Side-chain changes in a minibinder against a Chryseobacterium immunity protein

The target was an Immunity protein 30 domain-containing protein from Chryseobacterium.

Target sequence: MKDEILQIKNYIDEIDVHGSSENFEYDFCPFLQNILDNYTAKQHDDFVKEIFNSEDQHLYFIARFLDFTDYDMKGKYESSYVFCECFSKINGVEYLKCLYINLELHLMQKKCFKEGLTLSLDDIVNNLYLLINHLRDKNSIDRCLEIIENLKN

Starting binder, 91 residues: GPSREEIERAAKAILEANAEGSRAIAKYLKFLRDNTPDLPEGTRALIQKFIDAVKAGEPVSIFSDEEIATLGEALVLGQRLGREFVRANFH

Computed backbone of the complex, before any changes:
């Protein structure tokens, strides 16, 4: 299990962040899905905990994977919870720009989160403010502000 | 209900979406369907047709103008419901 997590992280380390969506969809997603399909619920939980302590690129590609595939995580961490927490932990605005578009969709799922899961709301809000400072499109800024309003009110 | 302008904007978004946008739209439509028990059966069926088309990679041109307008209205309603859920979840 630790060797496979290292294998996943090493695979992600070699991905060109600006690479084609075909490589993401047809190479990375099946690779990860095949590994996760063989995990138990406990192994999924351990994997999630490891990713939460990982670098921006690991956080980004796991969040992107969960968003793209709707992969149904076993154990206690729903995929939308993992997505939102990855978003909260990322520091690089270039990754946040790619993920924020679907953030609301994952926040909508909070009522379905298992008991005891708490989102890092302040960190999500801070990352939305950081992102706003790097967006130029009024509609995108307004969308981020709307999410912030709903999280803090 | 949604204004004509809101519906037209949503319909345009559906027509212009790339693959990623279409998947996001499908998720909002699925959310509406799953959380609106009184949704008309014709609209429920159309939402399922759209979800299936996105999964199959079919072009949006398979839908009529009337179908796109109905999907547009559903998208507005799904997005409104989603915003209400987020607000309720965190207030």
């Amino acid at each position: 299990m630790k060797d496979e997590i290292l294998q996943i992280k090493n695979y992600i380390d070699e991905i060109d962040v600006h690479g084609s969506s075909e490589n993401f969809e047809y190479d990375f997603c099946p690779f990860l899905q095949n590994i996760l399909d063989n995990y138990t619920a406990k192994q999924h939980d351990d994997f999630v905990k490891e990713i939460f302590n990982s670098e921006d690129q690991h956080l980004y590609f796991i969040a992107r994977f969960l968003d793209f595939t709707d992969y149904d995580m076993k154990g206690k961490y729903e995929s939308s919870y993992v997505f939102c927490e990855c978003f909260s932990k990322i520091n690089g605005v270039e990754y946040l720009k790619c993920l924020y578009i679907n953030l609301e969709l994952h926040l909508m799922q909070k009522k379905c989160f298992k008991e005891g899961l708490t989102l890092s709301l302040d960190d999500i809000v801070n990352n939305l403010y950081l992102l706003i400072n790097h967006l130029r499109d009024k509609n995108s800024i307004d969308r981020c502000l709307e999410i912030i309003e709903n999280l803090k009110n | 209900g949604p204004s004509r302008e809101e519906i037209e904007r949503a319909a345009k978004a559906i027509l212009e979406a790339n693959a990623e946008g279409s998947r996001a739209i499908a998720k909002y439509l699925k959310f509406l369907r799953d959380n609106t028990p009184d949704l008309p059966e014709g609209t429920r069926a159309l939402i399922q047709k759209f979800i299936d088309a996105v999964k199959a990679g079919e072009p949006v041109s398979i839908f009529s103008d009337e179908e796109i307008a109905t999907l547009g209205e559903a998208l507005v309603l799904g997005q409104r419901l989603g915003r209400e859920f987020v607000r309720a979840n965190f207030h």

The site on the target was mostly helical. It combined nonpolar residues, including Phe68, Leu105, Leu107, Met108 and Leu151, with polar ones such as Asp67, Glu104, Arg143, Glu146 and Asn150. The binder faced it with helices 2 and 4.

All structures and outcomes here were computed, and none was tested by experiment. Each trial was made from, and compared with, the best design so far, called the template.

Trial 1. Asn89Leu, in binder helix 4, replaced a residue that hydrogen-bonded to the backbone of target Leu107 and rested against Lys110. Predicted affinity fell sharply, and the binder could no longer be placed reliably. Leucine's side chain cannot form hydrogen bonds, which probably cost the link to the target backbone.

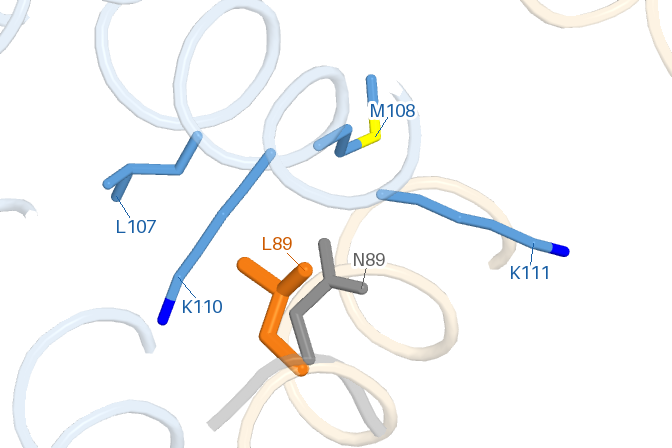
Asn89Leu, with the old side chain in gray, the new one in orange, and target Leu107, Met108, Lys110 and Lys111 in blue. Throughout, dashed lines are the polar contacts of just the one model drawn; only those that persist from model to model count as bonds in the text.

Trial 2. Arg83Gln removed a charge on helix 4 that formed a salt bridge with target Glu146. The change was predicted to be tolerated, without gain, and was not kept. Glutamine hydrogen-bonded to Glu146 instead, suggesting that a neutral polar contact could stand in for the charge pair.

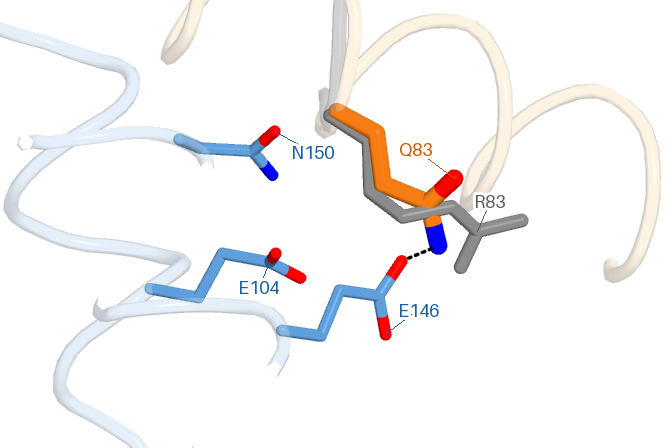
Arg83Gln with target Glu104, Glu146 and Asn150.

Trial 3. Phe31Arg, in helix 2, replaced a ring that lay against target Met108. This was computed to be highly unfavorable, leaving no dependable binding geometry. A charged group was probably a poor partner for the nonpolar methionine.

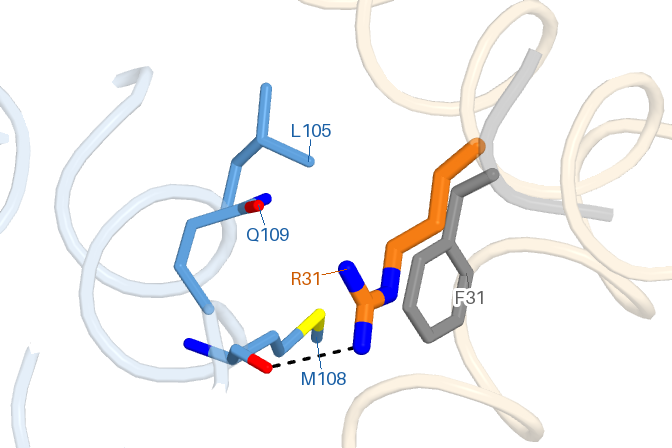
Phe31Arg with target Leu105, Met108 and Gln109.

Trial 4. Tyr28Val shortened a helix 2 residue that hydrogen-bonded to target Glu104 and Arg143 and touched Leu105 and Met108. It was predicted to weaken binding greatly, and the binder's position became uncertain. Valine lacks both the hydroxyl and the ring's reach, so it likely gave up polar and nonpolar contacts together.

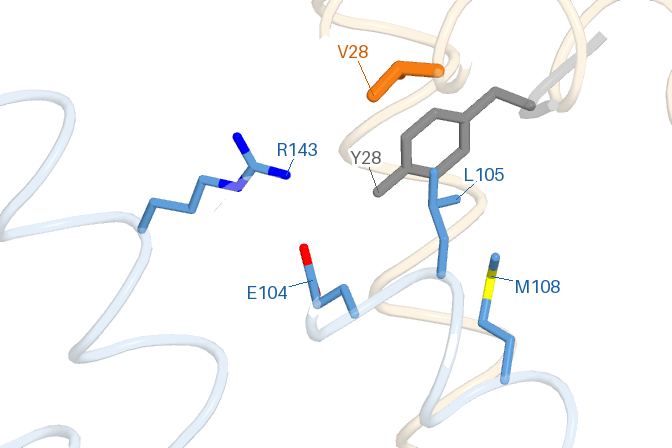
Tyr28Val with target Glu104, Leu105, Met108 and Arg143.

Trial 5. Glu20Arg and Ala24Gly in helix 2 were combined with Arg83Trp. Binder Glu20 and Ala24 grazed target Asn102, Ala24 also brushed target Leu105, and Arg83 paired with target Glu146. The predicted effect was strongly negative, with no trustworthy complex to inspect. Glycine may have loosened the helix, or tryptophan crowded the interface, but no single change could be blamed.

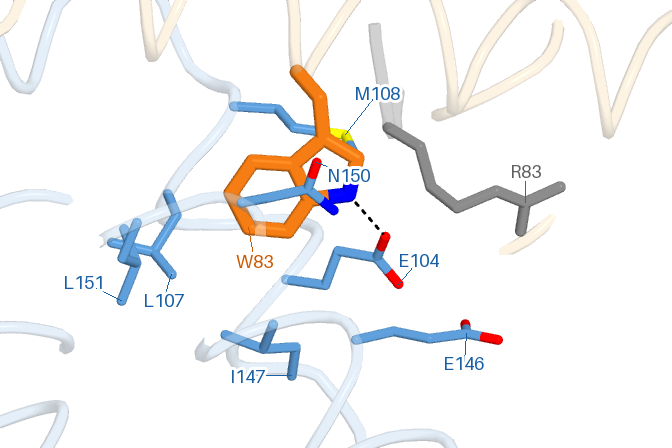
Arg83Trp with target residues including Glu104, Glu146 and Asn150.

Trial 6. Val86Ala trimmed a helix 4 side chain nestled among target Leu107, Met108 and Asn150. The change was predicted to be very damaging, and the binding mode was left unresolved. Alanine was probably too small to fill the space.

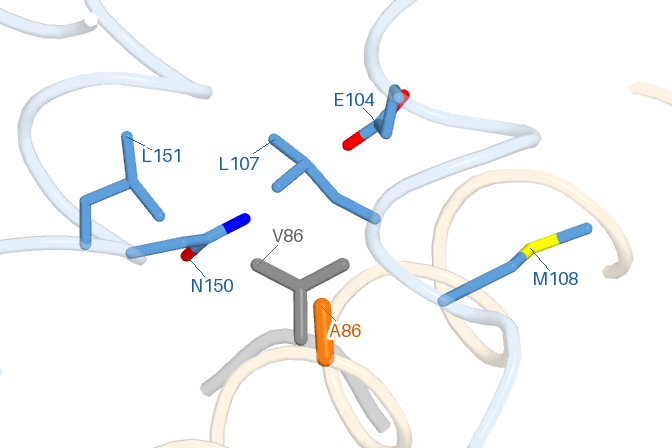
Val86Ala with target residues including Leu107, Met108 and Asn150.

Trial 7. Arg23Phe and Phe31Met in helix 2 came with His91Trp at the binder's tail. Arg23 had touched target Phe68, Phe31 had met target Met108, and His91 had hydrogen-bonded to the target backbone at Asn150 and Asn153. Predicted affinity dropped steeply. No reliable arrangement emerged, and the three changes could not be judged separately.

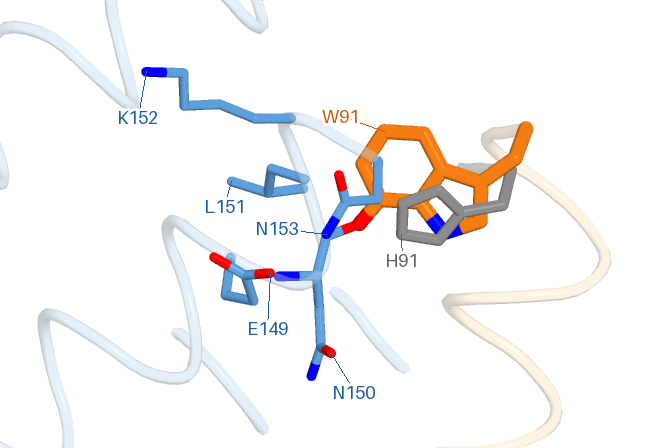
His91Trp with target Glu149 through Asn153.

Trial 8. Gly82Phe, Asn89Glu and Phe90Ile all lay in helix 4. Gly82 skimmed target Met108, Asn89 bonded to the target backbone, and Phe90 sat among target Leu107, Lys110, Leu119, Leu121 and Leu151. The set was computed to be very unfavorable, and the binder found no clear placement. Added bulk at 82, added charge at 89 or the lost ring at 90 could each have contributed.

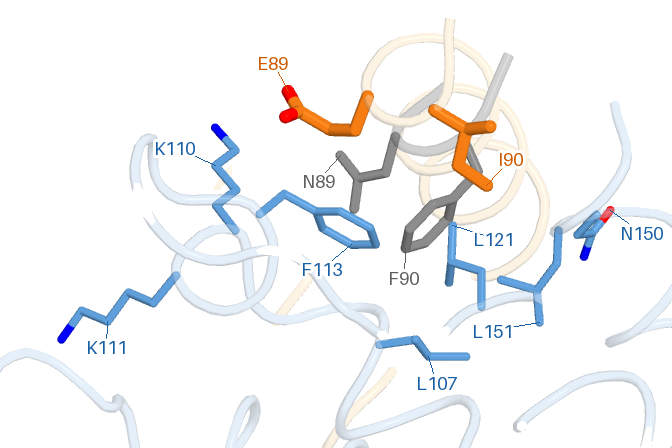
Phe90Ile and Asn89Glu with target residues including Leu107, Lys110, Leu121 and Leu151.

Trial 9. Gly21Glu added a side chain at a helix 2 position that had no consistent contact with the target. It was predicted to strengthen binding greatly, and this design became the template. Glu21 only grazed target Ile101, while binder Phe85 gained contact with target Met108, and binder Asn89 and Phe90 shifted from target Lys110 to Phe113. The glutamate's own contact hardly explained the gain. Replacing a flexible glycine may instead have steadied the helix.

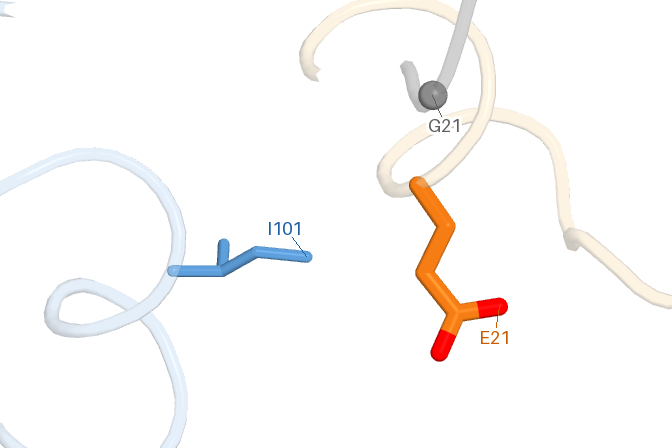
Gly21Glu with target Ile101.

Trial 10. Arg87Leu, in helix 4, replaced a residue that hydrogen-bonded to target Asn150. Predicted affinity was essentially unchanged, so the template kept arginine. Leucine still leaned on Asn150, which suggested that this particular hydrogen bond was dispensable.

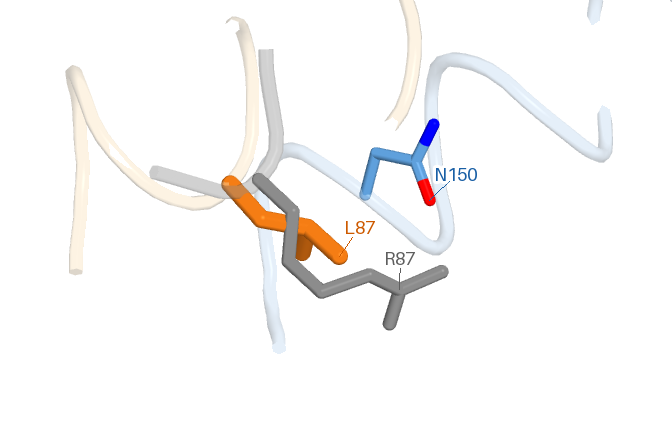
Arg87Leu with target Asn150.

Trial 11. Arg83Asp reversed the charge of a residue that paired with target Glu146 but also lay near the positive target Arg143. The change was predicted to be advantageous and was carried forward. Asp83 formed a salt bridge with Arg143 and a hydrogen bond with target Asn150. These apparently outweighed its closeness to the negative target Glu104 and Glu146, and the loss of binder Tyr28's contacts with target Arg143 and Met108.

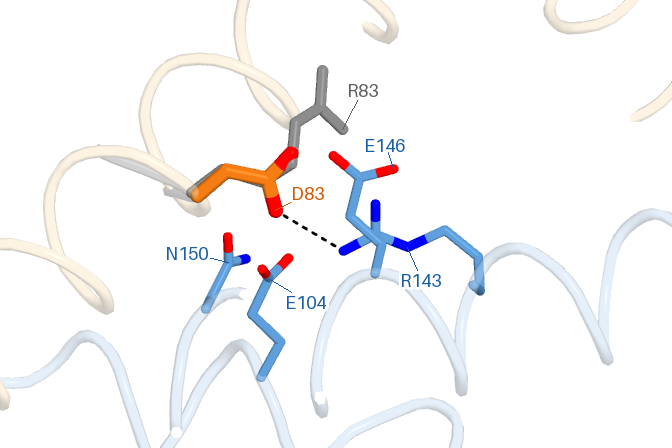
Arg83Asp with target Glu104, Arg143, Glu146 and Asn150.

Trial 12. Asn89Asp altered a residue that, in this template, hydrogen-bonded to the backbone of target Leu107 and Met108 and touched Phe113. The predicted effect was large and negative. Asp89 lost those bonds, lying instead against target Lys110 and Lys111 and bonding to the latter's backbone. Aspartate has nearly asparagine's shape but, like leucine and glutamate, lacks a side-chain hydrogen-bond donor. The target's backbone carbonyls probably needed one.

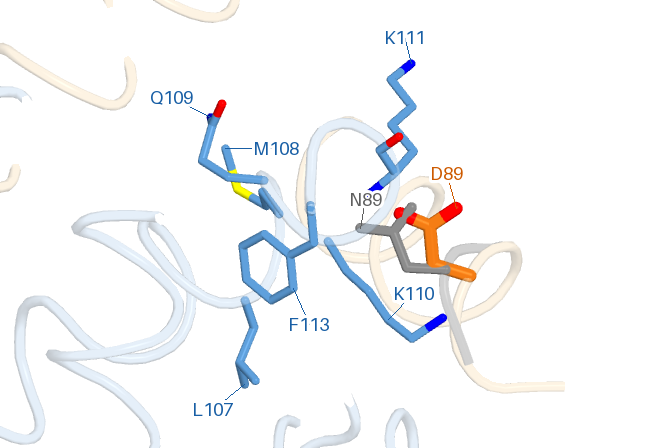
Asn89Asp with target residues including Leu107, Met108, Lys110 and Lys111.

Trial 13. Glu20Leu, Arg23Phe and Val86His were made together. Glu20 had brushed target Ile101, Arg23 had rested on target Phe68, and Val86 had fitted among target Glu104, Leu107, Met108 and Asn150. The combination was predicted to weaken binding severely and gave no credible bound structure. A larger, more polar histidine may have suited valine's niche poorly, though the other changes could have contributed.

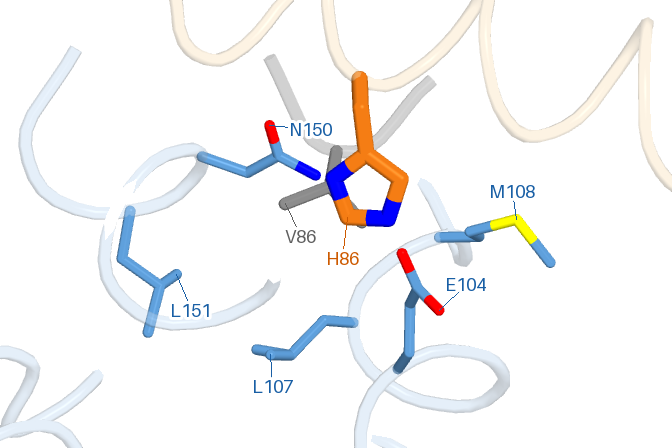
Val86His with target Glu104, Leu107, Met108, Asn150 and Leu151.

Trial 14. Glu20Asp and Arg33Ala in helix 2 accompanied Asp83Ser. Glu20 lightly touched target Ile101, Arg33 had no lasting target contact, and Asp83 engaged target Arg143 and Asn150. Predicted affinity rose, and all three changes entered the template. Ser83 hydrogen-bonded to target Glu146 and Asn150, while contacts at binder positions 20 and 33 stayed as before. Binder Tyr28 regained its bond to target Arg143, which binder Gln79 now also touched. A short neutral side chain at 83 may have kept the Asn150 bond without repelling the nearby glutamates, but its contribution was not isolated.

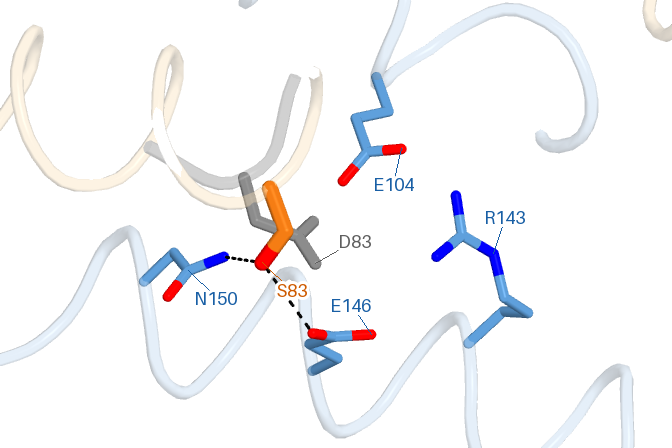
Asp83Ser with target Glu104, Arg143, Glu146 and Asn150.

Trial 15. Ala24Gln in helix 2 was joined by Phe85Leu and Phe90Leu in helix 4. Ala24 had skimmed target Ile101, Asn102 and Leu105, Phe85 had grazed target Met108, and Phe90 had occupied the target's leucine cluster. The set was computed to be strongly unfavorable. Gln24 bonded to the backbone of target Ile101. Leu90 kept target Leu121 and Leu151 and reached Phe113, but lost Leu107, Lys110 and Leu119. Poorer filling of the cluster was one plausible cause, although binder Tyr28, Gln79 and Ser83 also lost contacts.

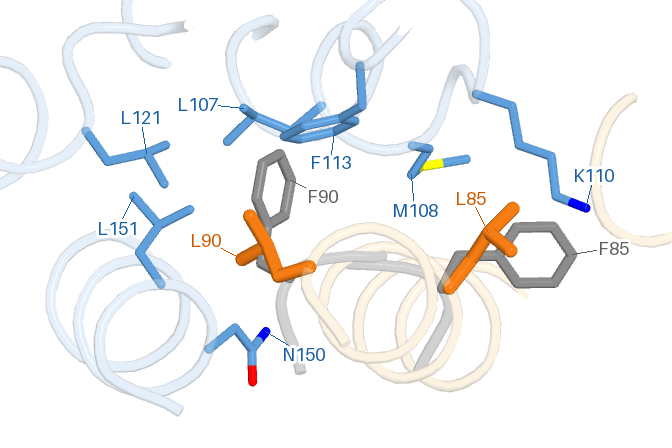
Phe90Leu and Phe85Leu with target residues including Leu107, Met108, Phe113, Leu121 and Leu151.

The best design came from trial 14 and was predicted to bind far better than the start, from which it differed by Glu20Asp, Gly21Glu, Arg33Ala and Arg83Ser.

Final binder: GPSREEIERAAKAILEANADESRAIAKYLKFLADNTPDLPEGTRALIQKFIDAVKAGEPVSIFSDEEIATLGEALVLGQRLGSEFVRANFH

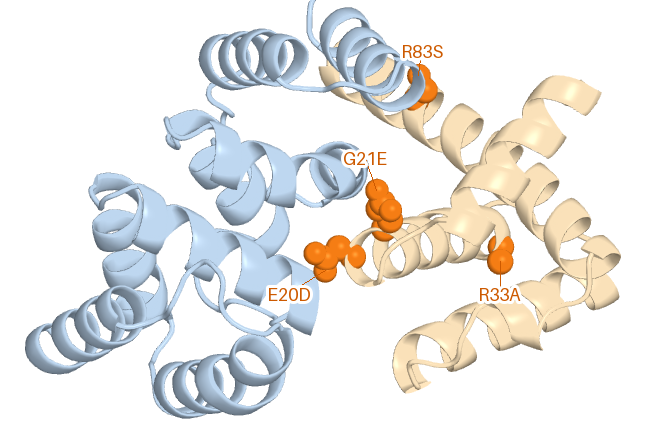
The final complex, with the target in pale blue, the binder in pale orange and the side chains that differ from the start as orange spheres.

For this target, the predictions favored a binder that covered the nonpolar surface with well-fitted side chains: Phe31 on target Met108, Val86 against target Leu107 and Met108, and Phe90 in the leucine cluster. They also favored specific polar partners, namely binder Tyr28 for target Glu104 and Arg143, and the amide of binder Asn89 for the target backbone. Binder position 83 did best with a short polar residue able to reach target Asn150, position 21 preferred glutamate to glycine, and position 87 accepted arginine or leucine.

The predictions disfavored shrinking binder Tyr28 or Val86, placing arginine at 31, and removing the hydrogen-bond donor at 89. Bulky rings at 82, 83 or 86 and smaller side chains at 90 also fared poorly, but only alongside other changes, so the case against them was less certain.